Q: The target is a bacterial GIY-YIG domain-containing protein, and the site mixes oily aromatic rings with charged side chains and strand backbone. How can an antibody Fv cover the oily parts while satisfying the polar ones?

The target sequence: MAYTVYVLKDELKNTYTGYTSDLERRIWEHNNKITRSTRKGKNWKVVYTKEFEIKSEALKYEQFLKSGKGRELLKSWGVV

The starting Fv: VH: QVQLQETGGGLVQPGGSMKISCVTSGFTFGATEISWVRQSPGKGLEWVAEIFLAPGLGTTYYAPSVKGRFTVSRDDSQNMVYLQMNNLRAEDTGIYYCAQTISAGSGMQYWGQGTTVTVSS VL: DIVLTQTPLTLPVSPGQRATISCRASQSLTIFSLNYLNWYQQKPGQPPKLLVHAGSNLASGVPARFSGSGSGTDFTLTIHPVEPEDFATYYCQQNGRYPQTFGGGTKLEIK

Folding the sequences together gives this model.
């Protein structure tokens, strides 16, 4: 699997949805305040991952999870 | 309230084809997956295939034992997931379940009752 | 493919006692502290029923006498106390890597 869609949650219960080809590096970047959208969060932890072989499918899924319906789904899962 | 029901099983000769169905109810939104899982006395439980139900996403995955022979698909207007099985072998004999993953990274929360596929000469 | 080895194959216990079932994976099932190991119960003539997901989380409606633990390659399902309705076959399953795979099962039998 070449691409990972992921969801993060920090200790303040903020959430972030993204995708990456290198999950370890990307999570490190989030927790070292390199990424603008998550810079103010603290101790980001991975709470969901899903792997994809094809980049365009990972991107479509990420966009879905960022939508209103996607956020409702994440809430119903107890992730957020 | 989520309910799954498989149909379409039966007897088929080696080399033949069969299509089985999973009718779903109690959900309409994406980011869930439906898996096909089969069970036989000799091989226990075996994950066969999976399809994402997210809108606009047609991602599928297959076990190596069935890749190239089986195709999973969906019809959202009918709330149906299908498994088309071609070039069937005796080893494909078993009870076929459809199962839904509900929570992120979790297992298969809802299962149908299964449909039996028998491949025999 | 990740092979899951369950022990024991058959576990005789009496109601009221503790049952411990092991699942060992050929590769780590832990990715960033997420454990991709699930437990199912199956009774004859029924589909599997999810008991535990993500290593240690009880599925909705599952009694607290069931618990899952472990990480990496070693996972355990514990039933304490065993009740008469718990005699069944138990399977572990990994969903961290494709293809998803199941263990061979452990039959919990009345002693």
């Amino acid at each position: 699997m070449a691409y990972t869609v992921y969801v993060l949650k920090d200790e303040l219960k903020n959430t972030y949805t993204g995708y990456t080809s290198d999950l370890e590096r990307r999570i490190w970047e989030h927790n070292n305040k390199i990424t603008r959208s998550t810079r103010k969060g603290k101790n980001w932890k991975v709470v969901y991952t899903k792997e994809f072989e094809i980049k365009s499918e990972a991107l479509k899924y990420e966009q879905f999870l960022k939508s209103g319906k996607g956020r409702e789904l994440l809430k119903s899962w107890g992730v957020v | 309230q989520v309910q799954l029901q498989e149909t379409g099983g039966g007897l088929v000769q080696p080399g033949g084809s069969m299509k089985i169905s999973c009718v779903t109810s109690g959900f309409t939104f994406g980011a869930t997956e439906i898996s096909w899982v089969r069970q036989s006395p000799g091989k226990g439980l075996e994950w066969v295939a999976e399809i994402f139900l997210a809108p606009g996403l047609g991602t599928t995955y297959y076990a190596p034992s069935v890749k190239g022979r089986f195709t999973v698909s969906r019809d959202d207007s009918q709330n149906m997931v299908y498994l088309q099985m071609n070039n069937l072998r005796a080893e494909d004999t078993g009870i076929y379940y459809c199962a839904q993953t509900i929570s992120a990274g979790s297992g298969m929360q809802y299962w149908g009752q299964g449909t039996t596929v028998t491949v025999s000469s | 493919d990740i092979v899951l080895t369950q022990t024991p194959l058959t576990l005789p216990v009496s109601p009221g006692q503790r049952a411990t079932i092991s699942c060992r994976a050929s590769q780590s099932l832990t990715i960033f502290s997420l454990n991709y190991l699930n437990w199912y119960q199956q009774k004859p003539g029924q589909p599997p029923k999810l008991l535990v997901h993500a290593g240690s989380n009880l599925a909705s409606g599952v009694p607290a006498r069931f618990s899952g633990s472990g990480s990496g390659t070693d996972f355990t399902l514990t039933i304490h106390p065993v009740e008469p309705e718990d005699f069944a076959t138990y399977y572990c399953q990994q969903n961290g890597r494709y293809p998803q795979t199941f263990g061979g099962g452990t039959k919990l039998e009345i002693k």

A: Every structure and binding outcome here is computed, not measured. Numbering runs sequentially along each chain. Binder residues carry VH or VL, and unlabelled residues are the target's. Initially, VH Glu33 and VH Glu50 form salt bridges with Lys50, CDR-H2 lies against a helix, CDR-H3 meets Trp77, and CDR-L1 reaches the strand around Val46.

Q: Which binds more tightly, VH p.Gly30Thr + p.Ala31Phe or the starting design?

A: The variant, by prediction, so it becomes the current lead. Both original CDR-H1 residues only graze Leu73. VH Thr30 makes no lasting contact, but VH Phe31 settles against Tyr61, Leu73 and Trp77. Burying that ring probably helps, though neither substitution is tested alone.

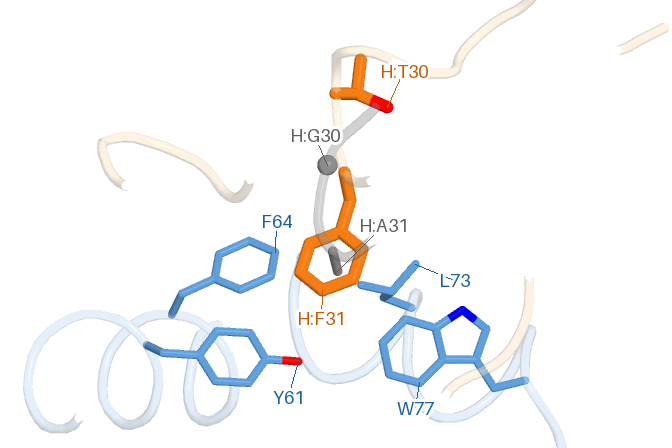
VH p.Gly30Thr + p.Ala31Phe near Tyr61, Phe64, Leu73 and Trp77, with old side chains gray, new ones orange and target residues blue. In every panel, a dashed line is a polar contact in that particular model; only those that persist from model to model count as bonds in the text.

Q: Does VH p.Ala104Pro make it a weaker binder?

A: No, predicted binding is unchanged, and alanine stays. Either residue rests against Tyr48 and Trp77 from this CDR-H3 position.

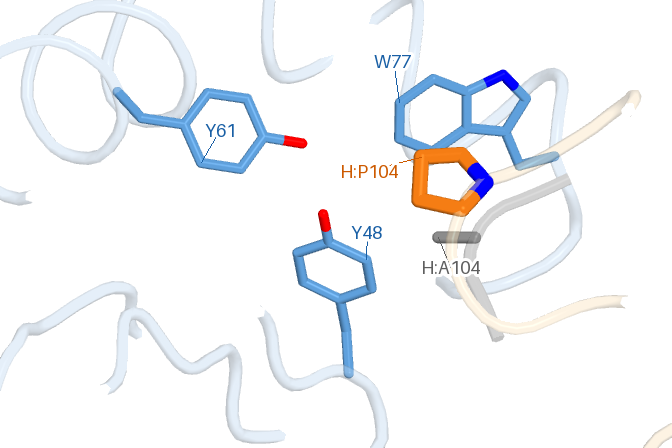
VH p.Ala104Pro with Tyr48, Tyr61 and Trp77.

Q: Is VH p.Ile102Tyr with VL p.Tyr36Thr + p.Tyr98Trp an improvement or a regression?

A: A predicted regression. VH Tyr102 trades a backbone hydrogen bond to Trp77 for one to Tyr48, while the VL substitutions remove hydrogen bonds to Thr49 and Lys50. The pose moves, and VH Glu50 loses its salt bridge. Weaker anchoring of Lys50 may contribute.

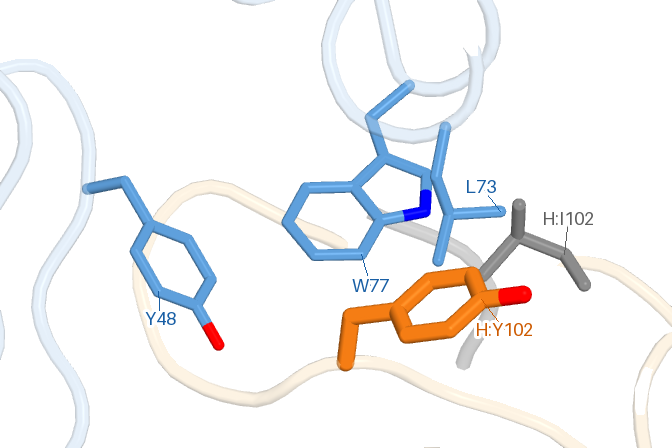
VH p.Ile102Tyr with Tyr48, Leu73 and Trp77.

Q: VH p.Phe52His with VL p.Phe32Arg: gain, loss or wash?

A: A large predicted loss. In the current lead, VH Phe52 lies against the target's Lys50, Phe52 and Tyr61, and VL Phe32 covers Leu23, Glu24, Ile27 and Val46. Polar replacements may suit these largely oily surfaces poorly, but the variant has no reliable pose to interpret.

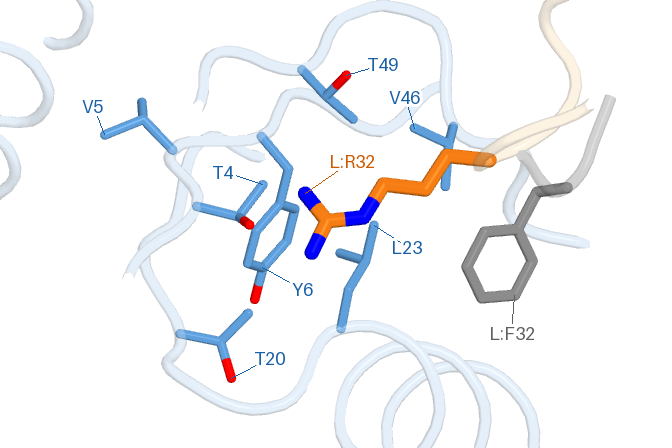
VL p.Phe32Arg with nearby residues including Leu23, Val46 and Thr49.

Q: Does VH p.Leu57Tyr with VL p.Phe32Trp weaken or strengthen binding?

A: It weakens predicted binding sharply. VL Trp32 keeps the phenylalanine's partners, but VH Tyr57 loses leucine's contacts with the target's Phe52 and Tyr61, and VH Pro55 leaves Phe64. The bulkier residue may unseat CDR-H2.

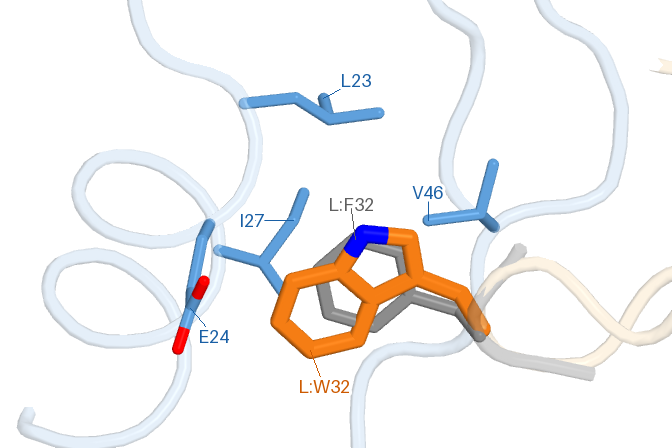
VL p.Phe32Trp with Leu23, Glu24, Ile27 and Val46.

Q: Is VH p.Thr30Asn + p.Ser103Tyr + p.Ala104Pro expected to increase affinity?

A: Yes, an increase is expected, and this becomes the current lead. Serine touches only Trp77, whereas VH Tyr103 spans Tyr48, Trp77 and Val79. VH Pro104 now hydrogen-bonds to Tyr48 through its backbone, and VH Asn30 has no steady partner. Proline alone is neutral, which points toward tyrosine, though they may cooperate.

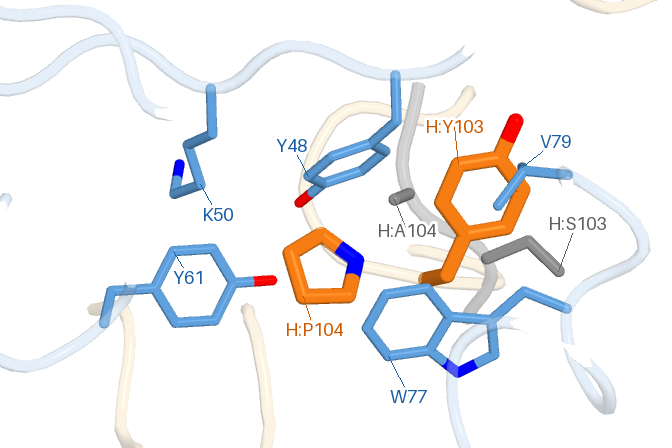
VH p.Ser103Tyr + p.Ala104Pro with Tyr48, Lys50, Tyr61, Trp77 and Val79.

Q: Which binds more tightly, VH p.Phe52Asp + p.Leu57Asn or the current lead?

A: The current lead, by a wide predicted margin. VH Asp52 gains a salt bridge to Lys50, but both positions abandon the target's Phe52 and Tyr61. Another charge pair apparently cannot repay the lost nonpolar contact.

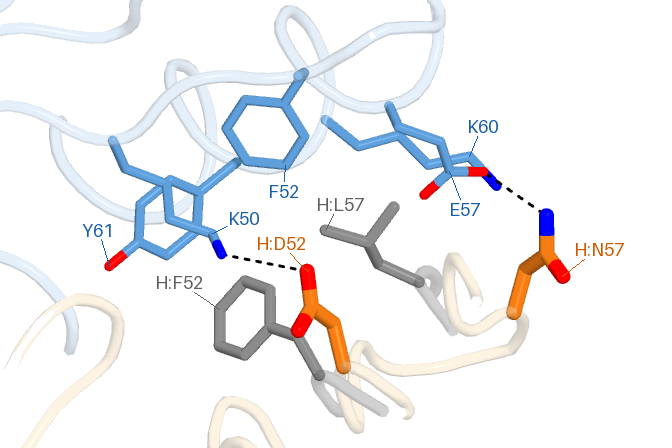
VH p.Phe52Asp + p.Leu57Asn with the target's Lys50, Phe52, Glu57, Lys60 and Tyr61.

Q: Does VH p.Tyr103Ile make it a weaker binder?

A: Yes, weaker in the prediction. Isoleucine keeps Trp77 but misses Tyr48 and Val79, and the VH Pro104 hydrogen bond disappears. This single substitution suggests that hydrophobicity without tyrosine's reach is insufficient.

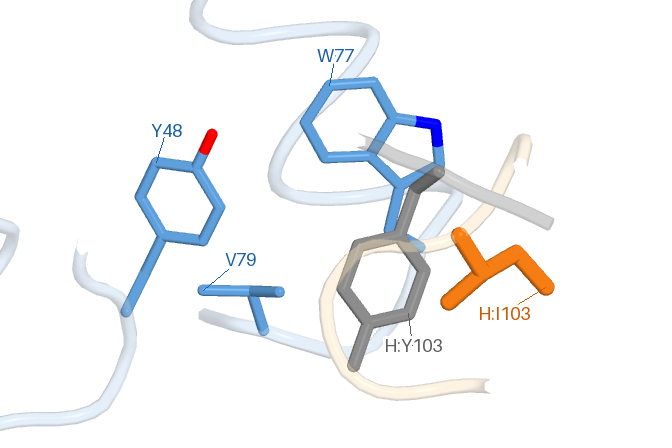
VH p.Tyr103Ile with Tyr48, Trp77 and Val79.

Q: Is VH p.Phe52Tyr + p.Pro55Ser with VL p.Tyr98Ile an improvement or a regression?

A: A large predicted regression. VH Tyr52 keeps its aromatic neighbours but loses Lys50, VH Ser55 gives up Phe64, and VL Ile98 cannot replace tyrosine's hydrogen bond to Lys50. Any of these could matter.

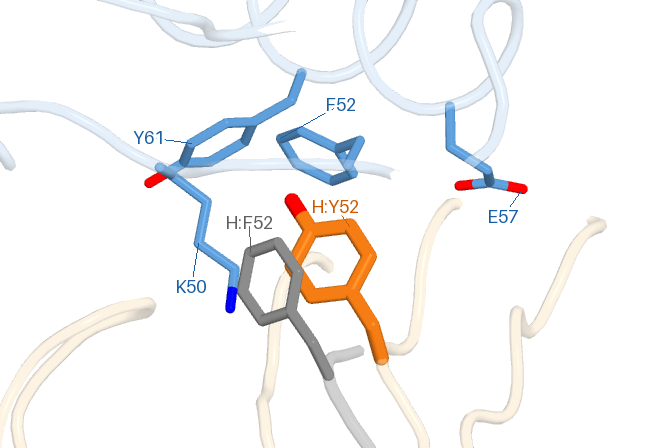
VH p.Phe52Tyr with the target's Lys50, Phe52, Glu57 and Tyr61.

Q: Gain, loss or wash for VH p.Gly105Asn?

A: A predicted gain, making this the current lead. Glycine has no steady contact here in CDR-H3, while asparagine hydrogen-bonds to the Thr49 backbone and leans on Lys50. Its small amide seems well suited to exposed strand backbone.

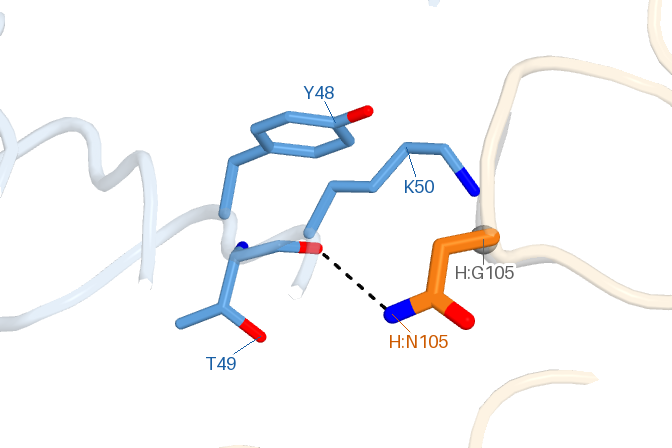
VH p.Gly105Asn with Tyr48, Thr49 and Lys50.

Q: Does VH p.Tyr103Val weaken or strengthen binding?

A: It weakens modelled binding. Like isoleucine, valine retains only Trp77, and the neighbouring backbone hydrogen bond to Tyr48 goes again. Tyrosine may also help position the loop.

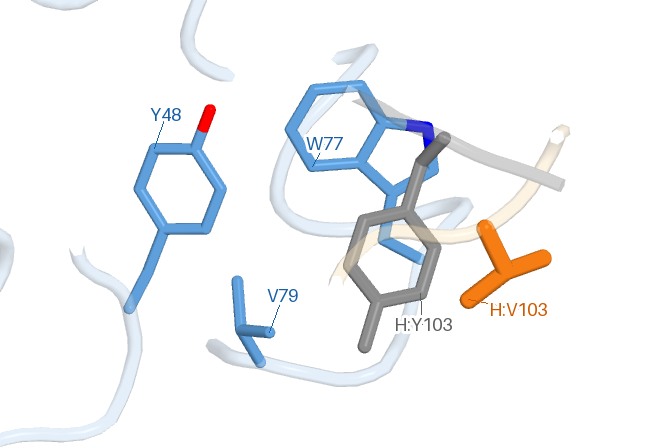
VH p.Tyr103Val with Tyr48, Trp77 and Val79.

Q: Should VL p.Leu34Ala + p.Tyr98Leu increase affinity?

A: No, a large decrease is expected. VL Leu34 covers the strand at Val46, Val47 and Tyr48, which alanine no longer reaches. In CDR-L3, VL Leu98 loses Met1 and the hydrogen bond to Lys50. Their shares of the loss cannot be separated.

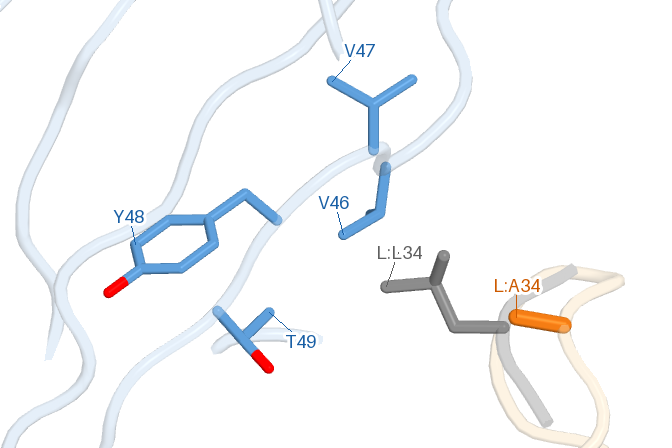
VL p.Leu34Ala with Val46, Val47, Tyr48 and Thr49.

Q: Which binds more tightly, the current lead or VH p.Asn30Asp + p.Tyr103Thr with VL p.Phe32Leu?

A: The current lead is predicted to. VH Asp30 gains a salt bridge to Lys69, but VH Thr103 keeps only Trp77, and VL Leu32 only Ile27 and Val46. Given the isoleucine and valine results, losing tyrosine could be explanation enough.

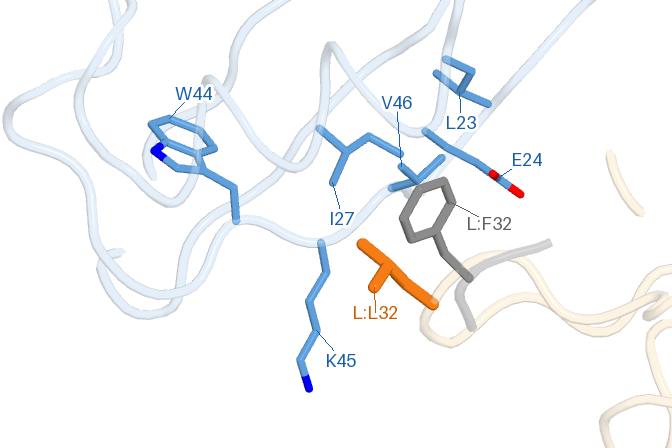
VL p.Phe32Leu with nearby residues including Leu23, Glu24, Ile27 and Val46.

Q: Does VL p.Phe32Ser make it a weaker binder?

A: No, computed binding is about the same, and phenylalanine stays. Serine leaves the helix residues Leu23, Glu24 and Ile27, but touches Lys45 and hydrogen-bonds to the Val46 backbone. That exchange may compensate, so the ring appears dispensable.

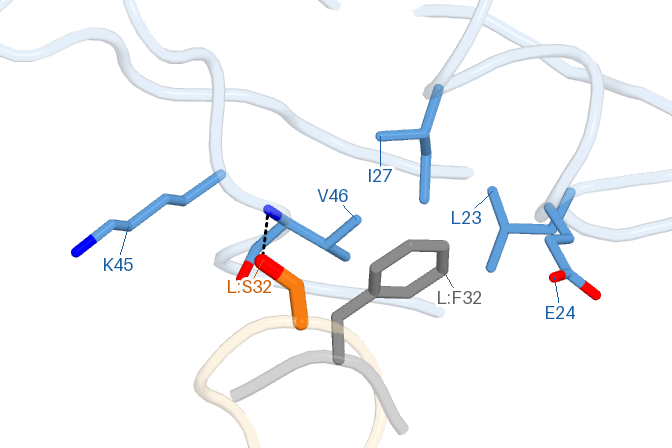
VL p.Phe32Ser with Leu23, Glu24, Ile27, Lys45 and Val46.

Q: Is VH p.Pro104Arg an improvement or a regression?

A: A severe predicted regression. Arginine finds a salt bridge with Glu51 but surrenders proline's Trp77 contact and backbone hydrogen bond to Tyr48. CDR-H1 and CDR-H2 lose contacts too. Alanine and proline both fit here, so a long, charged side chain is probably disruptive.

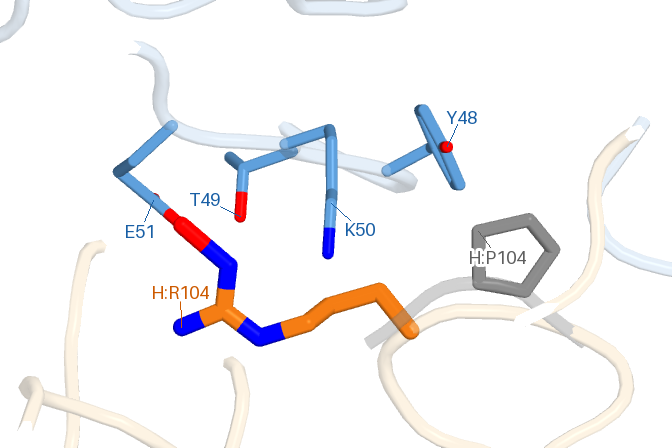
VH p.Pro104Arg with Tyr48, Thr49, Lys50 and Glu51.

Q: VH p.Tyr103Leu with VL p.Ser33Thr: gain, loss or wash?

A: A heavy predicted loss. VH Leu103 holds none of tyrosine's partners, not even Trp77, while VL position 33 just brushes Val46 either way. The leucine is the likelier cause, although it is not isolated.

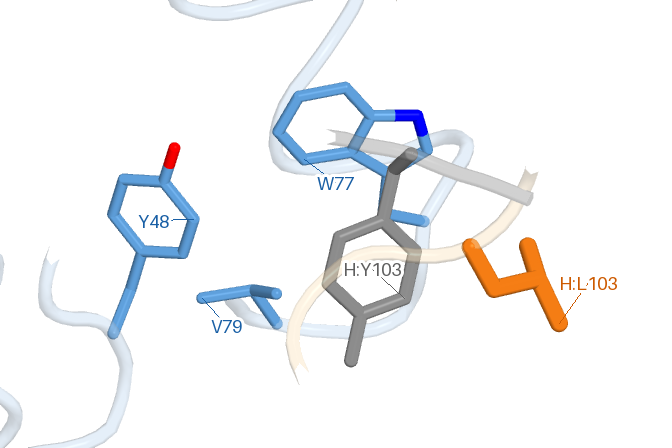
VH p.Tyr103Leu with Tyr48, Trp77 and Val79.

Q: Does VH p.Leu57Arg with VL p.Tyr36Thr weaken or strengthen binding?

A: Neither; predicted binding holds steady, and the current lead stays. VH Arg57 loses the target's Phe52, Glu57 and Tyr61, and VL Thr36 loses the hydrogen bond to Thr49. VH Pro55 gains a backbone hydrogen bond to Lys60, but the contacts do not really explain this tolerance.

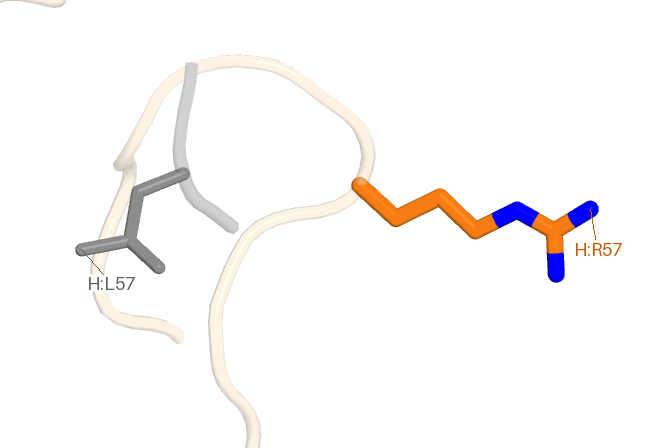
VH p.Leu57Arg, with no target residue near enough to draw.

Q: Which design is best overall?

A: The one carrying VH p.Gly30Asn + p.Ala31Phe + p.Ser103Tyr + p.Ala104Pro + p.Gly105Asn, with VL unchanged. It is predicted to bind far better than the start, with a confidently modelled interface.

Its sequence: VH: QVQLQETGGGLVQPGGSMKISCVTSGFTFNFTEISWVRQSPGKGLEWVAEIFLAPGLGTTYYAPSVKGRFTVSRDDSQNMVYLQMNNLRAEDTGIYYCAQTIYPNSGMQYWGQGTTVTVSS VL: DIVLTQTPLTLPVSPGQRATISCRASQSLTIFSLNYLNWYQQKPGQPPKLLVHAGSNLASGVPARFSGSGSGTDFTLTIHPVEPEDFATYYCQQNGRYPQTFGGGTKLEIK

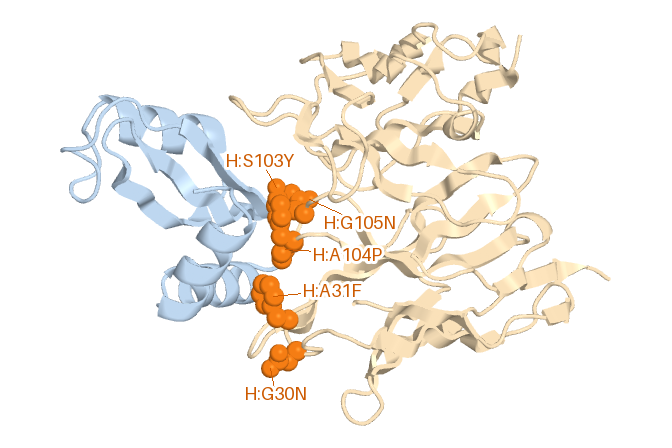
The final complex, with the target pale blue, the binder pale orange and side chains that differ from the start as orange spheres.

Q: What does this target want from a binder?

A: The predictions favor aromatic cover around Trp77, from phenylalanine at VH 31 and, most clearly, tyrosine at VH 103. They favor a compact residue at VH 104 and asparagine at VH 105 to engage the strand backbone. Lys50 is held by VH Glu33, VH Glu50 and the hydrogen-bonding VL Tyr98.

VH Phe52, VH Pro55, VL Leu34 and VL Tyr98 look worth keeping, though they are only replaced in combinations. VL 32 accepts serine, and VH 57 and VL 36 tolerate at least one joint change. The predictions argue against smaller, nonaromatic side chains at VH 103, arginine at VH 104, and trading nonpolar contact for a new salt bridge.